Mutating an antibody Fv against a cupredoxin domain-containing protein

The target is a cupredoxin domain-containing protein from Hyphomicrobiales.

Target sequence: MAVAFCGGALVAASPALAEDGPTLTLTVKDHKFDQAQPKAVANKPFTIIVKNLDQTPMEFESKSLRVEKIIKGGAEASFKIRALAPGKYKFEDEFHDKTAKGELVVE

Starting Fv, with each chain numbered sequentially: VH: EVQLVESGGGLVQPGGSLRLSCAASGFTISDYGMHWVRQAPGKGLEWVAYIFQDVDLISYADSVKGRFTISADTSKNTAYLQMNSLRAEDTAVYYCARSLSDTSKALAYWGQGTLVTVSS VL: DIQMTQSPSSLSASVGDRVTITCRASQSNIKEVAWYQQKPGKAPKLLIYSNSTLFSGVPSRFSGSRSGTDFTLTISSLQPEDFATYYCQQGKNALWTFGQGTKVEIK

Every structure and outcome below is a prediction, and nothing has been measured.

1. Bearing F to I at heavy-chain position 52 and D to E at heavy-chain position 54, the binder is predicted to bind more strongly. In CDR-H2, F52 rests against target I70, which the smaller I52 only grazes, and position 54 stays at the fringe of target K72. Elsewhere, light-chain N93 gains hydrogen bonds to the backbone of target E94 and F95, and heavy-chain T103 meets target E59. The benefit may be indirect and cannot be assigned to either mutation alone. Both enter the parent sequence.

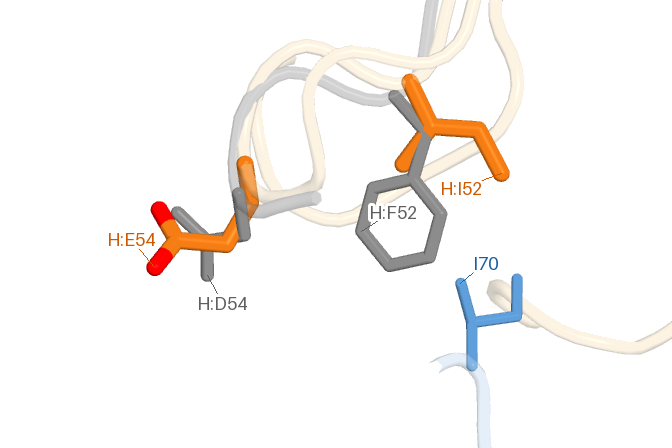
Heavy-chain F52I and D54E near target I70, with old side chains in gray, new ones in orange and target residues in blue. The close-ups each come from a single predicted structure, whose polar contacts are dashed; some don't hold up in repeat predictions, and the text doesn't count them.

2. Here K to R at light-chain position 92 raises predicted binding. In CDR-L3, K92 forms salt bridges with an acidic cluster on the target: E92, E94 and D97. R92 bridges E92 and D97 and lies against E94, so added contacts do not explain the gain. Arginine's broad guanidinium group may suit several carboxylates better than lysine's single amino group. R92 is carried forward.

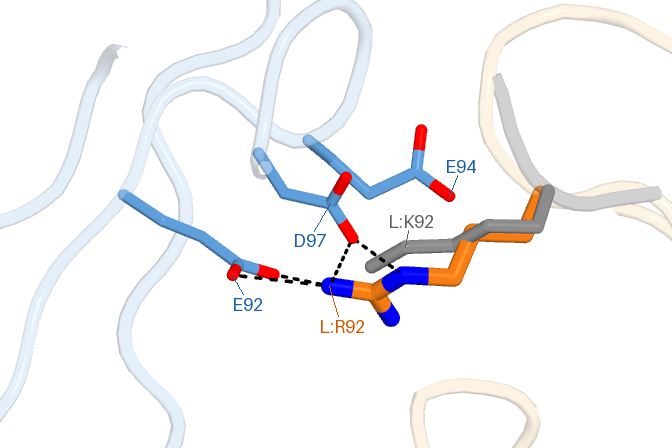
Light-chain K92R with target E92, E94 and D97.

3. Introducing A to P at light-chain position 94 sharply lowers the predicted affinity. Both residues sit against target F95, but neighboring light-chain N93 loses its hydrogen bonds to target D97 and the E94 backbone, finding target E59 instead. Light-chain E32 also trades a salt bridge with target K63 for a position near the like-charged target E68. Proline's constrained backbone probably reshapes CDR-L3, and A94 stays.

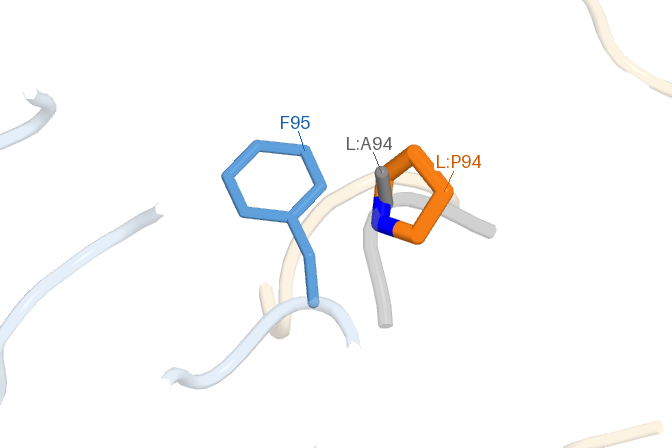
Light-chain A94P with target F95.

4. With T to N at heavy-chain position 103 and R to K at light-chain position 92, the binder is expected to bind less strongly. In CDR-H3, T103 lies against target E68 and I70, whereas N103 hydrogen-bonds to the E68 backbone and leaves I70. Light-chain K92 still pairs with the acidic cluster, while heavy-chain K105 swaps target E94 for E68. This round cannot separate the two mutations, and neither is kept.

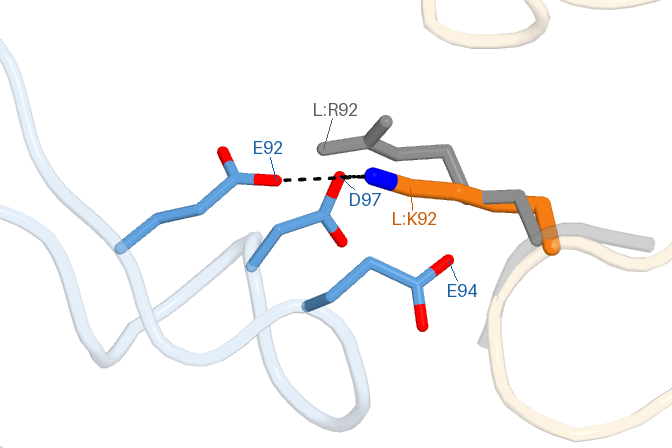
Light-chain R92K with target E92, E94 and D97.

5. Here W to Y at light-chain position 96 improves predicted binding. Neither aromatic residue makes lasting contact with the target, so the contacts offer no explanation. The smaller ring may help CDR-L3 settle against the heavy chain, although that is conjecture. Y96 joins the parent sequence.

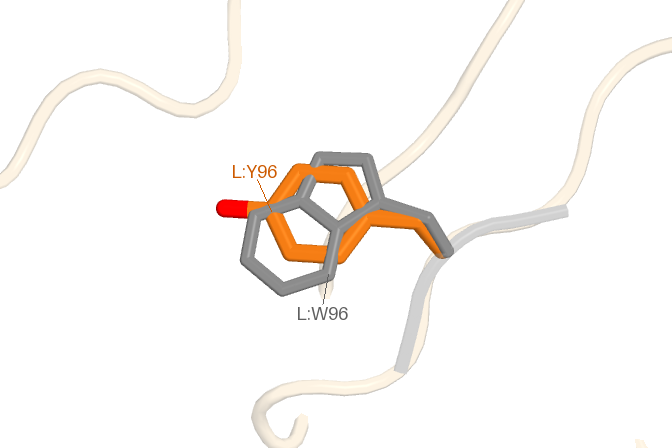
Light-chain W96Y, with no target residue near enough to be drawn.

6. Introducing R to Y at light-chain position 92 greatly reduces the computed affinity. Tyrosine lies against target E94 and D97 and hydrogen-bonds to D97, but cannot replace arginine's salt bridges. Light-chain N29 and N93 also lose their hydrogen bonds to D97, and N93 releases the target E94 backbone. A bulky neutral ring seems to upset the surrounding polar network as well as removing the charge. R92 is retained.

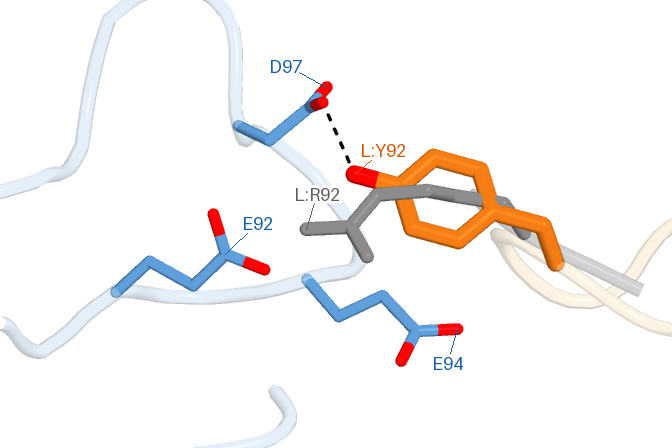
Light-chain R92Y with target E92, E94 and D97.

7. Carrying only R to K at light-chain position 92, the binder is predicted to bind less strongly. Lysine keeps the salt bridges to target E92, E94 and D97, and light-chain N93 even gains a hydrogen bond to the target F95 backbone. The result agrees with round 2, suggesting that the shape of the charged group matters. It also means that lysine could account for the loss in round 4. The parent sequence keeps arginine.

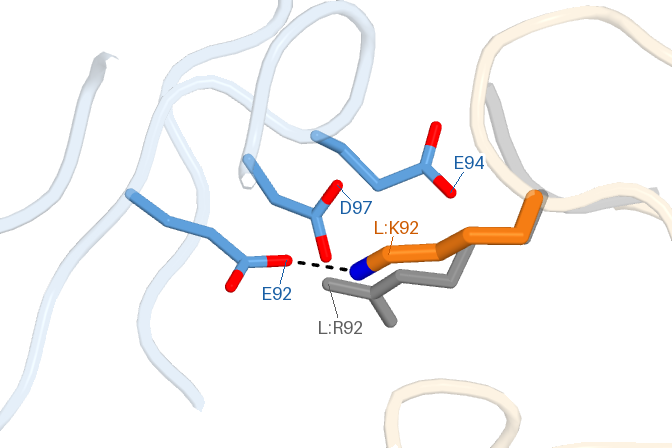
Light-chain R92K among target E92, E94 and D97.

8. Here Y to V at heavy-chain position 50 and T to Y at heavy-chain position 103 together lower predicted binding steeply. Y50 in CDR-H2 brushes target F95, which V50 does not reach. Y103 keeps threonine's contact with target I70 but loses E68, and the hydrogen bonds from light-chain N29 and N93 to target D97 disappear. Either the lost ring or the added one could be shifting the interface, and both mutations are discarded.

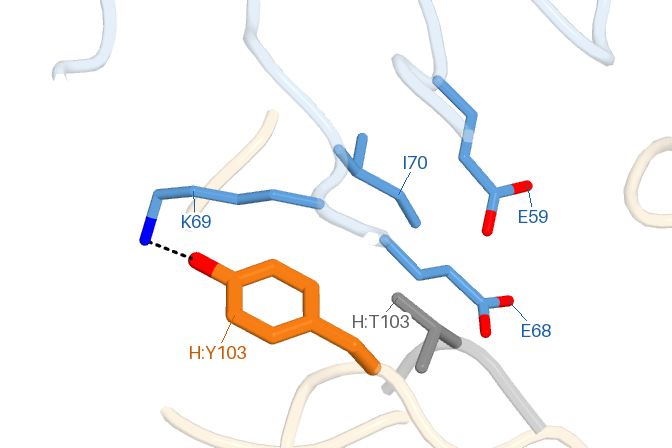
Heavy-chain T103Y with target E59, E68, K69 and I70.

9. Introducing T to D at heavy-chain position 103 markedly lowers the modelled affinity. Aspartate touches target E68 and K69 and hydrogen-bonds to the I70 backbone, but gives up threonine's packing against I70. Light-chain R92 also loses its salt bridge to target E94. A carboxylate is probably unwelcome beside E68, on a strand where small, neutral threonine can meet both polar and nonpolar neighbors. T103 remains.

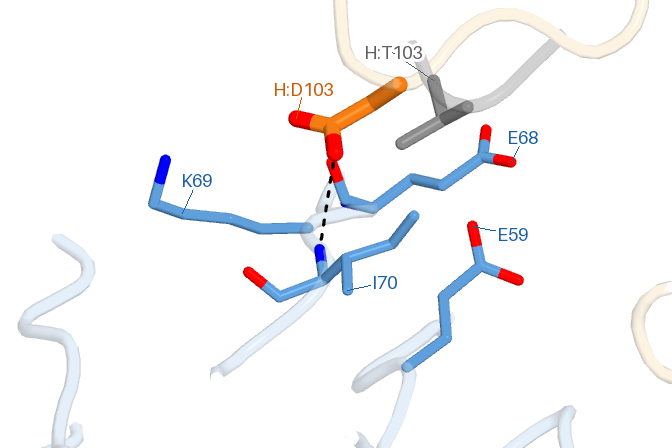
Heavy-chain T103D with target E59, E68, K69 and I70.

10. Bearing I to Y at heavy-chain position 52 and D to T at heavy-chain position 56, the binder is predicted to bind far less strongly. Y52 meets target I70 more fully than isoleucine does, but T56 in CDR-H2 only skims target P57 and K72, losing aspartate's salt bridge to K72. Light-chain N29 and N93 again let go of target D97. The lost charge pair is a plausible cause, though the larger ring may contribute. Neither mutation is adopted.

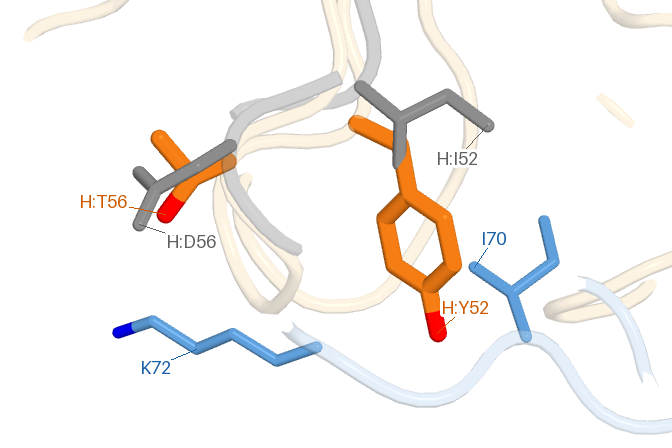
Heavy-chain D56T and I52Y with target I70 and K72.

11. Here R to S at light-chain position 92 and A to W at light-chain position 94 cause a large fall in predicted binding. W94 extends alanine's contact with target F95 to I70 and E59, hydrogen-bonding to the latter. S92, however, hardly reaches target E94 and makes none of arginine's salt bridges. The added packing apparently fails to offset that loss, although tryptophan's own effect is not isolated. The parent sequence is unchanged.

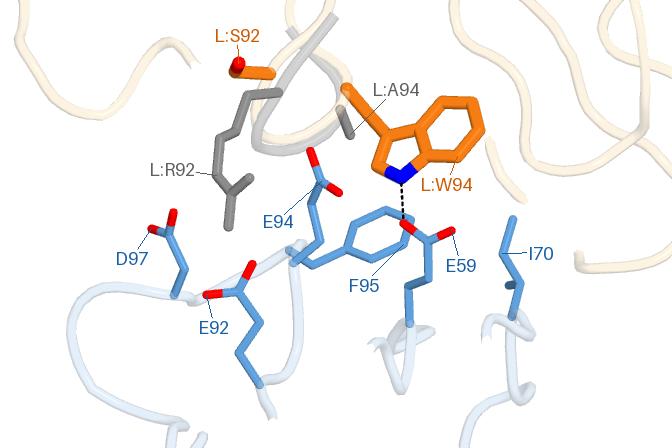
Light-chain A94W and R92S with target E59, I70, E92, E94, F95 and D97.

12. Introducing D to G at heavy-chain position 56 and G to L at light-chain position 91 greatly lowers the expected affinity. G56 forfeits the salt bridge to target K72, while position 91 in CDR-L3 remains marginal to target E94. Heavy-chain T103 also leaves target I70, and heavy-chain K105 loses target E94. As in round 10, removing D56 accompanies a large loss, but exchanging glycines could also alter either loop's shape. Both mutations are dropped.

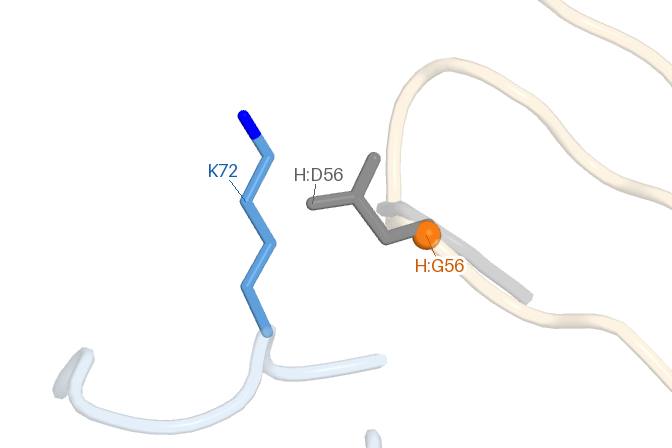
Heavy-chain D56G with target K72.

13. With I to L at heavy-chain position 52, the binder is predicted to bind much less strongly. Both isomers only graze target I70, so the local contact does not explain the result. Farther away, light-chain R92 loses its salt bridge to target E94, and light-chain N93 loses its hydrogen bonds to target D97 and the E94 backbone. Isoleucine's branching near the backbone may help hold the Fv in a favorable arrangement. I52 stays.

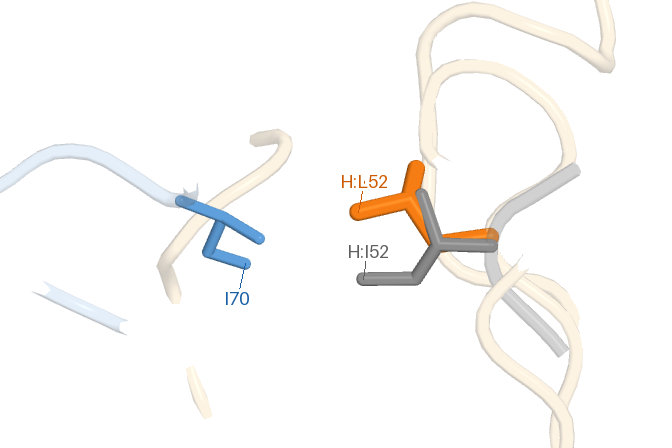
Heavy-chain I52L with target I70.

14. Here K to E at heavy-chain position 105 lowers predicted binding. K105 in CDR-H3 forms salt bridges with target E59 and E94, whereas glutamate loses both and places a negative charge near E94. Exchanging attraction for repulsion is the likely cause, and K105 is kept.

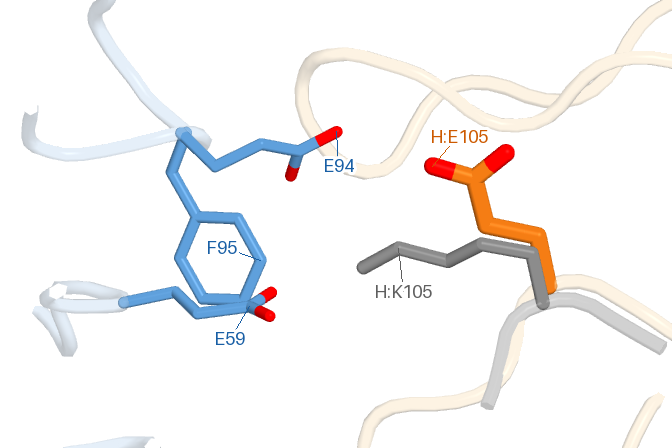
Heavy-chain K105E with target E59, E94 and F95.

15. Introducing R to T at light-chain position 92 lowers the predicted affinity. Short, neutral threonine makes only glancing contact with target E94 and D97, and arginine's salt bridges vanish. The loss is milder than with tyrosine, perhaps because the neighboring hydrogen bonds survive. The parent sequence retains R92.

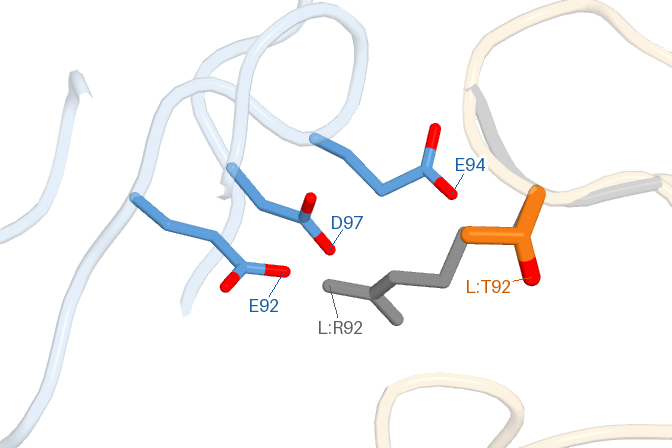
Light-chain R92T with target E92, E94 and D97.

The best design is the parent sequence established in round 5, combining heavy-chain I52 and E54 with light-chain R92 and Y96. It is predicted to bind far better than the starting Fv, and its interface is modelled with confidence.

Final sequence: VH: EVQLVESGGGLVQPGGSLRLSCAASGFTISDYGMHWVRQAPGKGLEWVAYIIQEVDLISYADSVKGRFTISADTSKNTAYLQMNSLRAEDTAVYYCARSLSDTSKALAYWGQGTLVTVSS VL: DIQMTQSPSSLSASVGDRVTITCRASQSNIKEVAWYQQKPGKAPKLLIYSNSTLFSGVPSRFSGSRSGTDFTLTISSLQPEDFATYYCQQGRNALYTFGQGTKVEIK

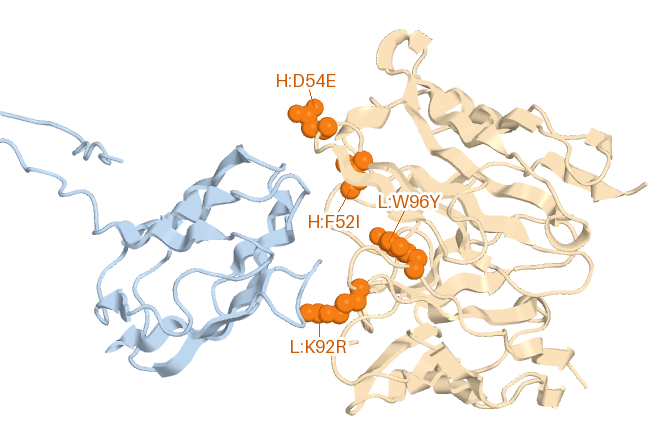
The final complex, with the target in pale blue, the binder in pale orange and side chains that differ from the start as orange spheres.

The predictions favor a binder that meets this target's acidic surface with well-placed positive charges. Light-chain position 92 needs arginine for target E92, E94 and D97, and heavy-chain position 105 favors lysine for target E59 and E94. Light-chain N29 and N93 supply hydrogen bonds to D97, with N93 also holding the E94 backbone. Heavy-chain D56 complements target K72, although it is never mutated alone.

Modest side chains cover the nonpolar patches: heavy-chain V55 and T103 on target I70, heavy-chain L57 on target P57 and F95, and light-chain A94 on F95. The models also prefer isoleucine to leucine at heavy-chain 52 and tyrosine to tryptophan at light-chain 96, despite little or no direct contact.

The predictions argue against acidic residues at heavy-chain 103 or 105, proline at light-chain 94, and lysine or neutral residues at light-chain 92. They also warn against trusting an isolated new contact: a salt bridge from heavy-chain K105 to target E68 appears only in variants predicted to bind more weakly, often as the hydrogen bonds around target D97 come apart.